The target is a Sel1 repeat family protein from Alphaproteobacteria.

Target sequence: MIDSSAYIDALAEAQSTTREDARVISLLEQACEEGDDRATYALAQCSRYGSFGYPLDTQKAHNLTKTLENSNIAEAIFNLARDYDIGHCVRADPKKAFALYMSAALLGDAESCAQVAQYFNRGEIVPLNRKIAKAWKARSKCDEKLIAPPYRRWLS

Starting minibinder sequence: METNSDSSRFKIIFERLIKFYEEIAEENGDKITEYDAEQARNIVKYLKDNGMDYDTMKDALKELKEENSENGILFYAFDKSFKDL

Predicted complex (target, then binder):
């Protein structure tokens, strides 16, 4: 895992009241080039919303997020799962969406826990199981150590 | 030069899956059922079929079995998922 100091500097600049948008993007691009997965996710989100003057491009956001499929960035895996669940930028694939939601949930993403619960409530892809669904729903509301250690979110 | 630690990520995933089923059994005053073990097996199969590295998953499961012998029914179900190829 690469821990770029440029990512930390980008985060500090983005939260400054005197921030320069170009500097935020430049630092994120540097950190991404250095292989920091957090920076790749931050750039994906900047592409998704047009943040800090970065060009709005939802296809690029999806493509960057896809490169994080096997990372430990649980929120990115959740976003990718959602793209496969609803067919956004990719053909809908609920089997792949469930696998990604489950990975993200087990890595500690609360929203993914809620989505896994819905799969067990509907009986899609997995057999209907309301007891298991209730357990996953409860975990979607939990901040405890039962979820993977907190990963710092990009400007959540 | 050997630097791969991705097996630790999959070990975390399996530990969390096992813990999840143990907690449900405790909440209900029950032991893990064969039905619950089969559902856990299907989850592992979905993870394997959707791009998780087969050998890394197998290595992580082996490490967990060596560290925790109390969950035989879940570990048996997990092994079965790898034998269905």
């Amino acid at each position: 895992m690469i821990d770029s100091s440029a990512y930390i500097d980008a985060l500090a600049e983005a939260q400054s009241t005197t921030r320069e948008d170009a500097r935020v993007i430049s630092l994120l691009e540097q950190a991404c080039e250095e292989g920091d997965d957090r920076a790749t996710y931050a750039l994906a989100q900047c592409s998704r919303y047009g943040s800090f003057g970065y060009p709005l491009d939802t296809q690029k956001a999806h493509n960057l997020t896809k490169t994080l499929e096997n990372s430990n960035i649980a929120e990115a895996i959740f976003n990718l799962a959602r793209d496969y669940d609803i067919g956004h930028c990719v053909r809908a694939d609920p089997k792949k969406a469930f696998a990604l939601y489950m990975s993200a949930a087990l890595l500690g993403d609360a929203e993914s826990c809620a989505q896994v619960a819905q799969y067990f409530n509907r009986g899609e892809i997995v057999p209907l199981n309301r007891k298991i669904a209730k357990a996953w729903k409860a975990r979607s509301k939990c901040d405890e150590k039962l979820i993977a250690p907190p990963y710092r979110r990009w400007l959540s | 030069m050997e630097t791969n630690s991705d097996s630790s990520r999959f070990k975390i995933i399996f530990e969390r899956l096992i813990k999840f089923y143990e907690e449900i059994a405790e909440e209900n005053g029950d032991k893990i059922t064969e039905y619950d073990a089969e559902q856990a097996r299907n989850i592992v199969k979905y993870l394997k079929d959707n791009g998780m590295d087969y050998d890394t998953m197998k290595d992580a499961l082996k490490e967990l079995k060596e560290e925790n012998s109390e969950n035989g029914i879940l570990f048996y179900a997990f092994d079965k998922s790898f034998k269905d190829l």

All structures and binding effects described here were predicted by computation, not measured in a laboratory.

## Variant 1

Relative to the starting design, R to N at position 16 with F to V at position 20 greatly weakened the predicted association. Both sat on the binder's first helix, where R16 had touched target L106 and I147, and F20 had rested against target I132, A135, W136 and R139. The shorter side chains probably could not span these surfaces, and no reliable complex emerged.

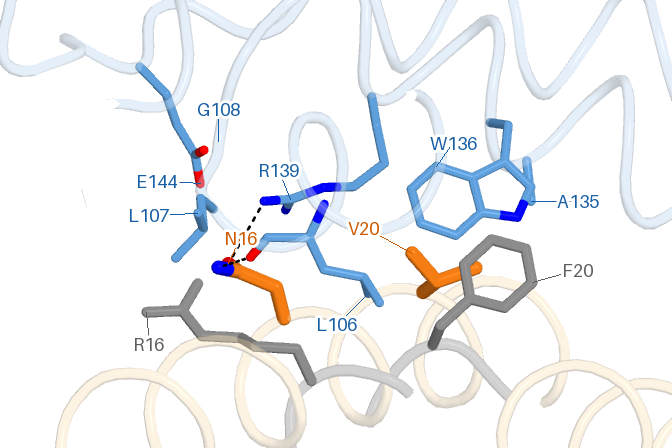
Positions 16 (R to N) and 20 (F to V) near target L106, A135, W136 and R139, with old side chains gray, new ones orange and target residues blue. Dashes in these pictures mark polar contacts in a single prediction; the description keeps to bonds found in a majority of the models.

## Variant 2

Introduced into the binder's second helix, Y to S at position 35 with N to I at position 42 was a predicted improvement for binding. Y35 had only grazed target P127 and N129, and S35 made no lasting contact. I42, unlike the asparagine, packed against P127, a plausible nonpolar gain, though neither substitution was tested alone. Binder I43 also reached target F120, and binder R9 traded a hydrogen bond to the target's S71 backbone for one to N70. This became the working design.

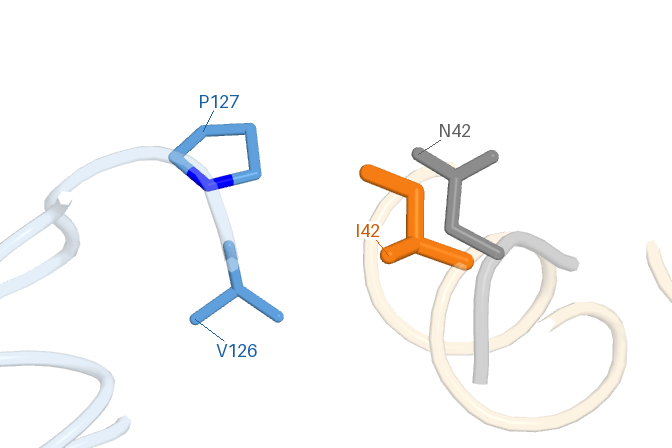
N to I at position 42, beside target V126 and P127.

## Variant 3

The variant with R to Q at position 9 and L to N at position 17 probably bound much less strongly than the working design. On the first helix, R9 had hydrogen-bonded to target N70 and touched L107, while L17 had covered target L106. Glutamine has less reach than arginine, and asparagine is a poor partner for leucine. Either could explain why the binder could not be placed with confidence.

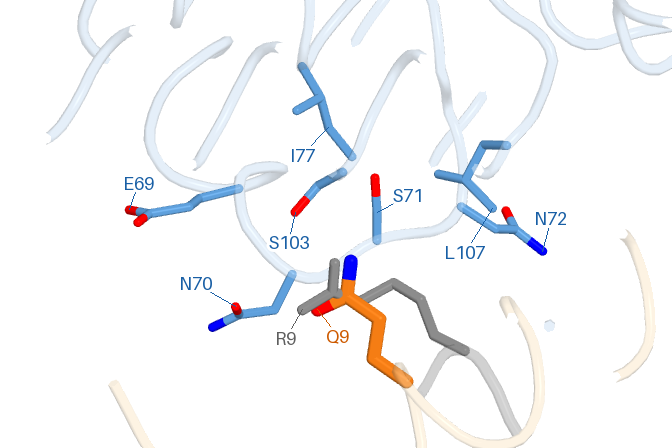
R to Q at position 9, near target N70, S71 and L107.

## Variant 4

Checked computationally, I to M at position 13 with L to A at position 17 looked like a large downgrade. Binder I13 had packed against target L106 and L107, with L17 also on L106. Methionine remains large and nonpolar, whereas alanine loses most of leucine's surface, making position 17 the likelier cause. No dependable bound structure was obtained.

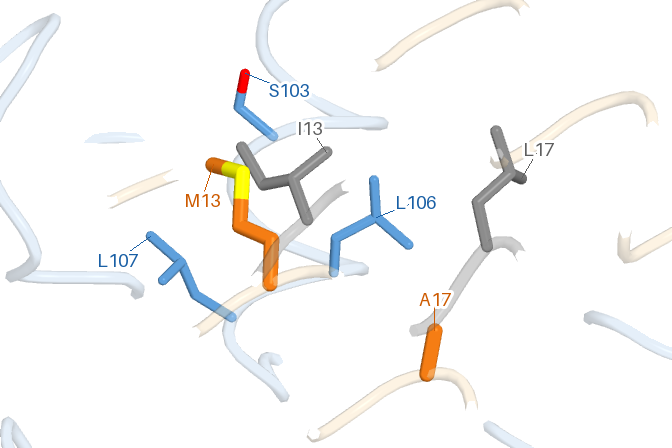
Positions 13 (I to M) and 17 (L to A), facing target S103, L106 and L107.

## Variant 5

Relative to the working design, E to A at position 15 with Q to A at position 39 sharply weakened the modelled association. Position 15 had no lasting contact in either form. On the second helix, Q39 had touched target F120, and A39 touched both F120 and F98. However, the binder shifted, gaining contacts around target P127, N129 and K131 while its I42 left P127 and its I43 left F120. The smaller residue may have let the helix settle less favorably.

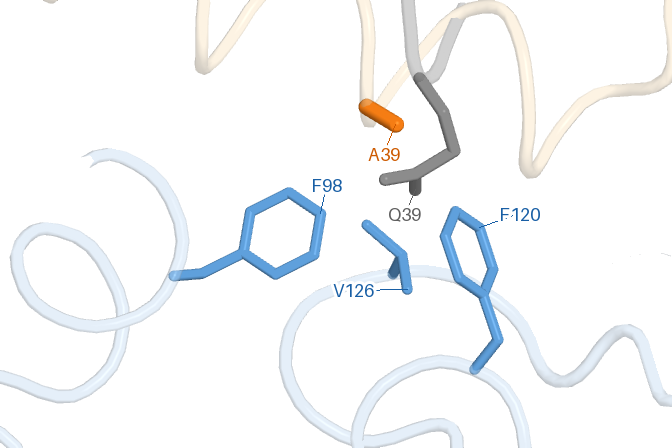
Q to A at position 39 near target F98, F120 and V126, with the old binder laid onto the new pose.

## Variant 6

In this binder, D to E at position 6 with L to F at position 17 was a major predicted setback. D6 had just brushed target N70, and E6 made no stable contact. F17 still met target L106, but the binder adopted a different pose. Together with variants 3 and 4, this suggested that position 17 needed leucine's size and shape as well as its nonpolar character.

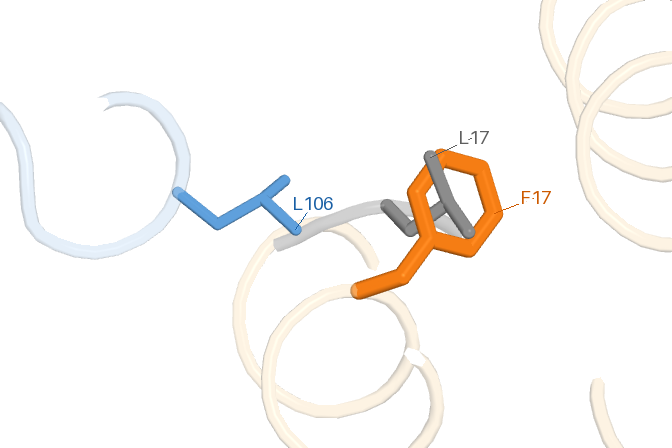
L to F at position 17, beside target L106.

## Variant 7

The variant with R to Y at position 16 and E to Q at position 23 probably bound far less strongly. R16 had packed on target L106 and hydrogen-bonded to its backbone, an arrangement a rigid ring might not reproduce. E23, further along the first helix, had formed a salt bridge with target R139, which neutral glutamine cannot do. The prediction gave no trustworthy complex.

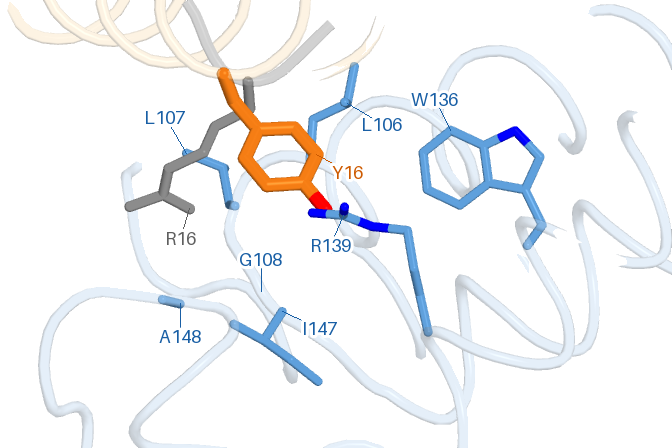
R to Y at position 16 near target L106, W136 and R139, with the variant laid onto the earlier design's pose.

## Variant 8

In the computed comparison, Y to L at position 46 with L to P at position 47 looked like a severe downgrade. Y46 had packed against target K95, F98, I125 and V126 and hydrogen-bonded to the I125 backbone; L46 kept only K95 and F98. P47 lost the leucine's contacts with target A99 and M102. Proline also lacks the backbone NH that a helix uses for hydrogen bonding, so it may have distorted the second helix.

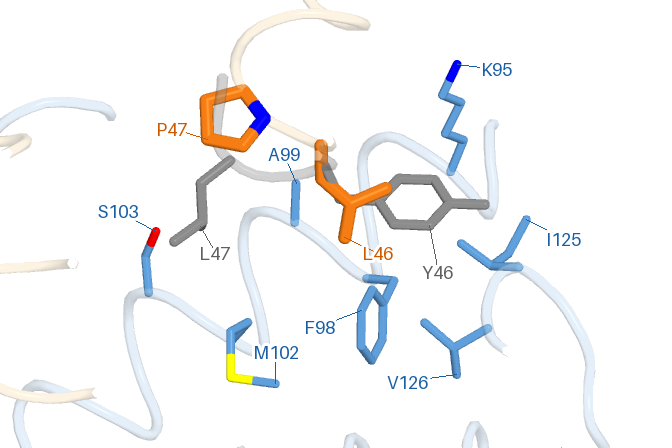
Positions 46 (Y to L) and 47 (L to P), near target K95, F98, A99, M102 and I125.

## Variant 9

Against the working design, Q to R at position 39 with I to A at position 43 greatly weakened the predicted association. Both original residues had touched target F120, and I43 had also met M102. Alanine probably left this nonpolar patch underfilled, while arginine added bulk and charge beside it. No convincing pose remained to distinguish these effects.

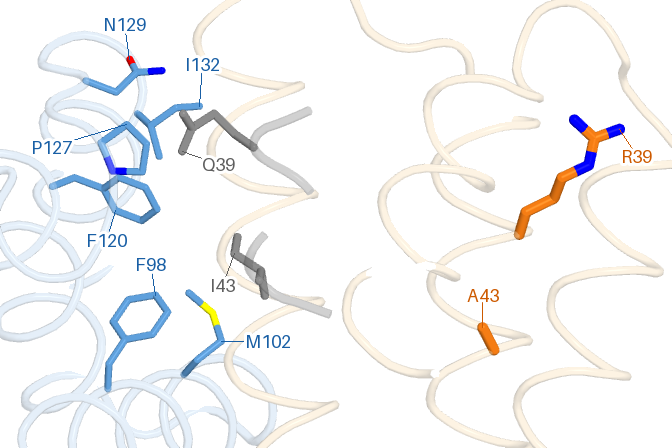
Positions 39 (Q to R) and 43 (I to A) near target M102 and F120, with the variant laid onto the earlier design's pose.

## Variant 10

Introduced together, R to Y at position 9 and Y to R at position 46 were a large setback for modelled binding. The exchange removed the arginine that bonded to target N70 and put a positive charge near target K95 and the nonpolar F98 and I125. Either mismatch might explain the lack of a reliable complex.

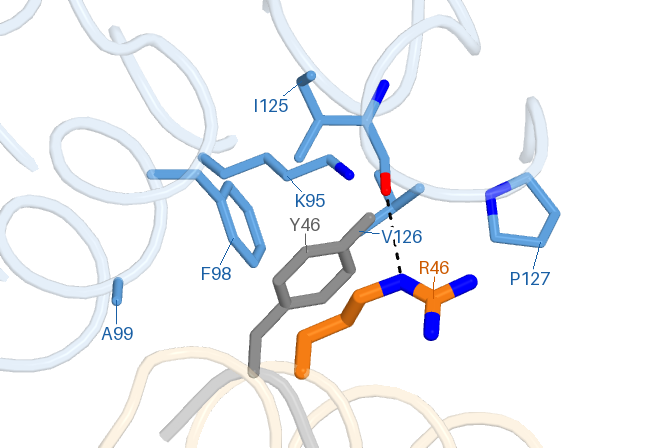
Y to R at position 46, near target K95, F98 and I125.

## Variant 11

The variant with D to K at position 6 and I to M at position 13 probably bound about as strongly as the working design. K6 lost a marginal contact with target N70, while M13 kept target L106 and L107 and added S103. Methionine was evidently tolerated, pointing further toward the alanine in variant 4. The working design was kept unchanged.

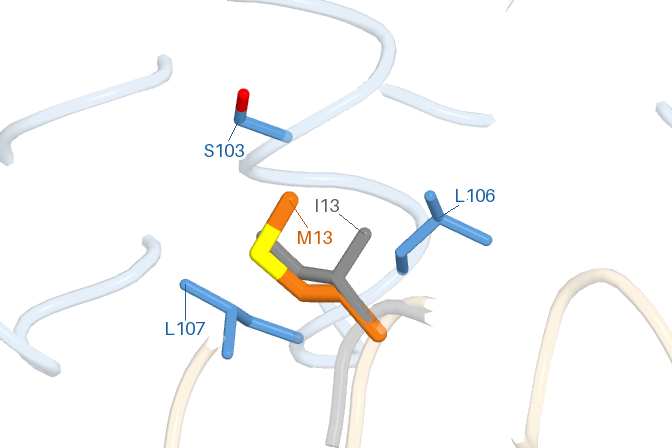
I to M at position 13, beside target S103, L106 and L107.

## Variant 12

Checked in the model, F to W at position 20 with Y to L at position 46 looked like a steep downgrade. Tryptophan may have been too large for the site F20 occupied among target I132, A135, W136 and R139. Leucine could not make the tyrosine's hydrogen bond to target I125. With no credible pose, the cause remained uncertain.

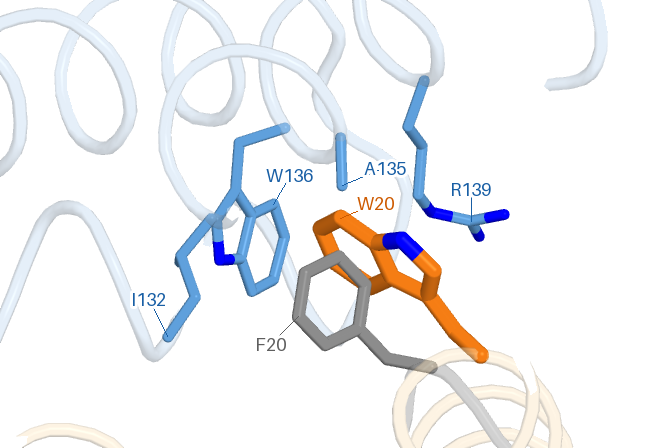
F to W at position 20, near target I132, A135, W136 and R139.

## Variant 13

Relative to the working design, R to K at position 16 with I to P at position 43 greatly weakened the computed association. Lysine kept the charge near target L106 but offered fewer hydrogen-bond donors. Proline probably disrupted the second helix where it met target M102 and F120, so the absence of a reliable complex said little about lysine itself.

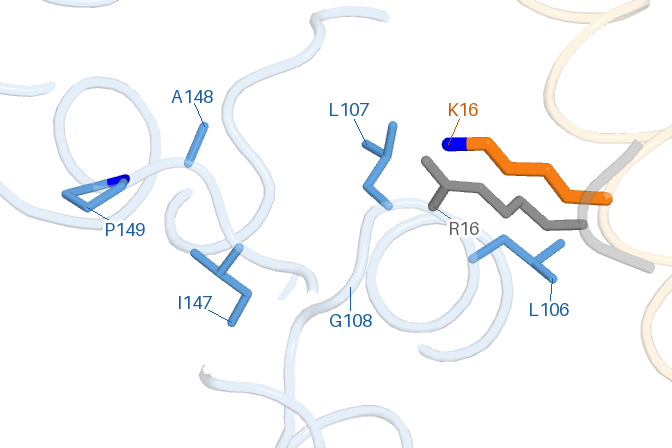
R to K at position 16, near target L106, L107 and I147.

## Variant 14

In this binder, E to A at position 23 with L to Y at position 47 was a substantial predicted setback. A23 lost the salt bridge to target R139. Y47 hydrogen-bonded to target S103 but gave up packing on A99 and M102. The binder shifted, and its I42, I43 and Y46 each lost an interaction, which the new hydrogen bond apparently could not offset.

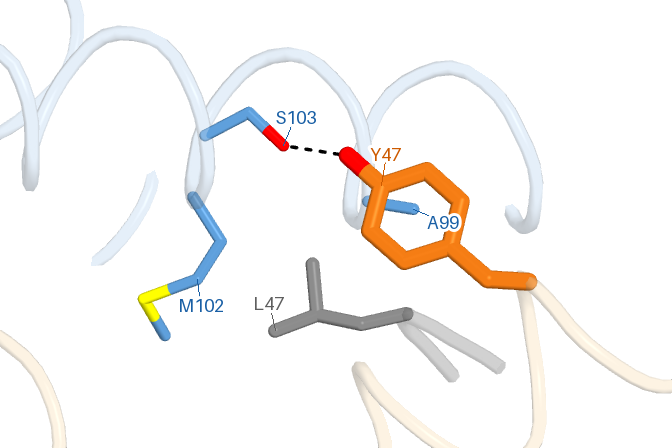
L to Y at position 47, near target A99, M102 and S103.

## Variant 15

The variant with I to F at position 13 and F to D at position 20 probably bound much less strongly. A ring at position 13 may have crowded target L106 and L107. Aspartate, although it could attract target R139, could not replace the phenylalanine's packing against I132, A135 and W136. No bound arrangement was well supported.

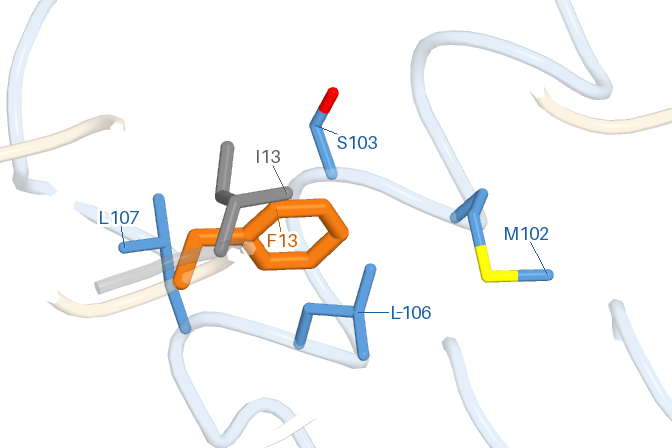
I to F at position 13 near target L106 and L107, with the variant laid onto the earlier design's pose.

## Variant 16

Evaluated computationally, R to A at position 9 with R to Y at position 16 looked like a large downgrade. This removed both arginines that hydrogen-bonded to the target backbone, at N70 and L106. Their long chains had also supplied packing, so the loss was probably twofold. The binder could not be positioned reliably.

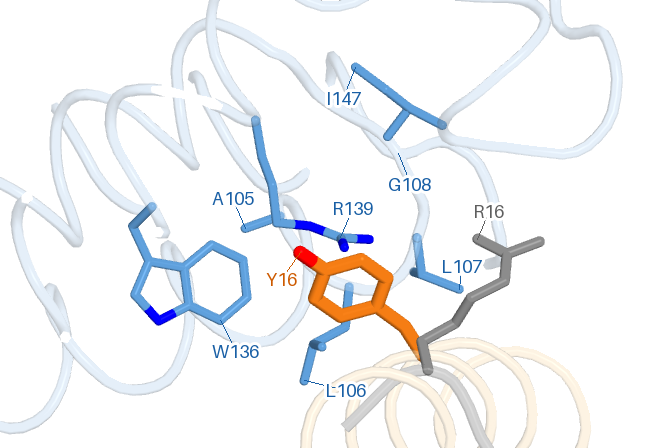
R to Y at position 16 near target L106, L107 and W136, with the variant laid onto the earlier design's pose.

## Variant 17

Relative to the working design, I to M at position 13 with I to V at position 24 strengthened the predicted association. M13 again added target S103 to its contacts with L106 and L107. I24 had packed on target A135, whereas V24 only skimmed K131 and A135. Methionine had brought no net gain in variant 11, so valine or the combination may have mattered, though the contacts did not explain how. Both substitutions entered the working design.

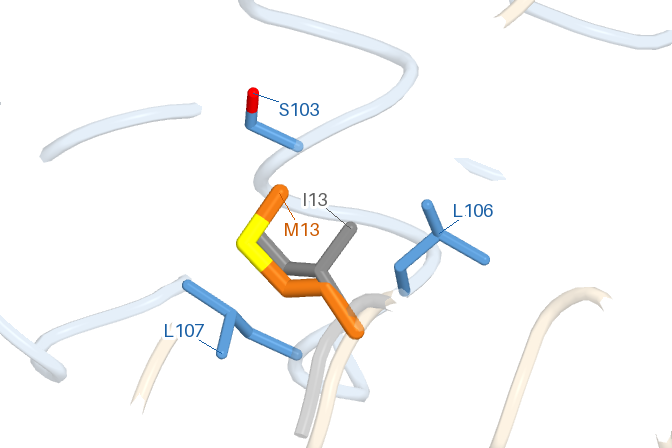
I to M at position 13, facing target S103, L106 and L107.

## Variant 18

Introduced into this updated binder, I to T at position 12 with Y to V at position 46 was a predicted improvement. Position 12 made no lasting contact before or after. V46 lost the hydrogen bond to target I125 and the contact with V126, but kept packing on K95, F98 and I125 and added A99. The hydrogen bond was therefore dispensable here, and a compact side chain may have fitted better. Leucine had been tried at this position only alongside potentially disruptive substitutions. Both changes were kept.

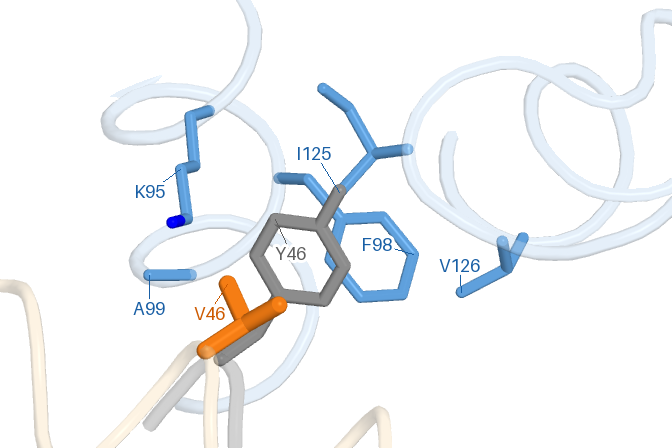
Y to V at position 46, among target K95, F98, A99, I125 and V126.

## What the predictions favored

Variant 18 was the best overall, with a confidently modelled interface and far better predicted binding than the start. It carried T12, M13, V24, S35, I42 and V46.

Final sequence: METNSDSSRFKTMFERLIKFYEEVAEENGDKITESDAEQARIIVKVLKDNGMDYDTMKDALKELKEENSENGILFYAFDKSFKDL

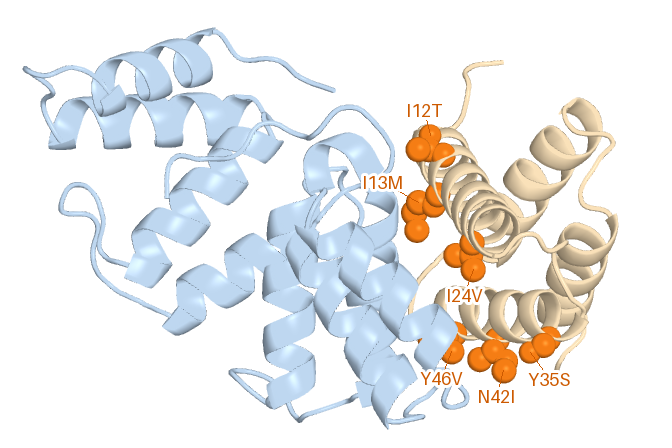
The final complex, with the target pale blue, the binder pale orange and side chains that differ from the start as orange spheres.

Because substitutions came in pairs, these preferences remained inferences. On the binder's first helix, the predictions favored methionine or isoleucine at 13 and leucine at 17 around target L106, and phenylalanine at 20 against target I132, A135 and W136. Arginines at 9 and 16 reached the target backbone at N70 and L106, while glutamates at 23 and 27 paired with target R139.

On the second helix, they favored aliphatic side chains: I42 on target P127, I43 on M102 and F120, V46 on F98, A99 and I125, and L47 on A99 and M102. Binder Q39 covered target F120 and I132, and binder D49 and N50 met target K95 and K96.

The predictions argued against helical prolines, charges at 20 or 46, larger rings at 13, 17, 20 or 47, much smaller residues at 17, 20, 39 or 43, and loss of R9, R16 or E23.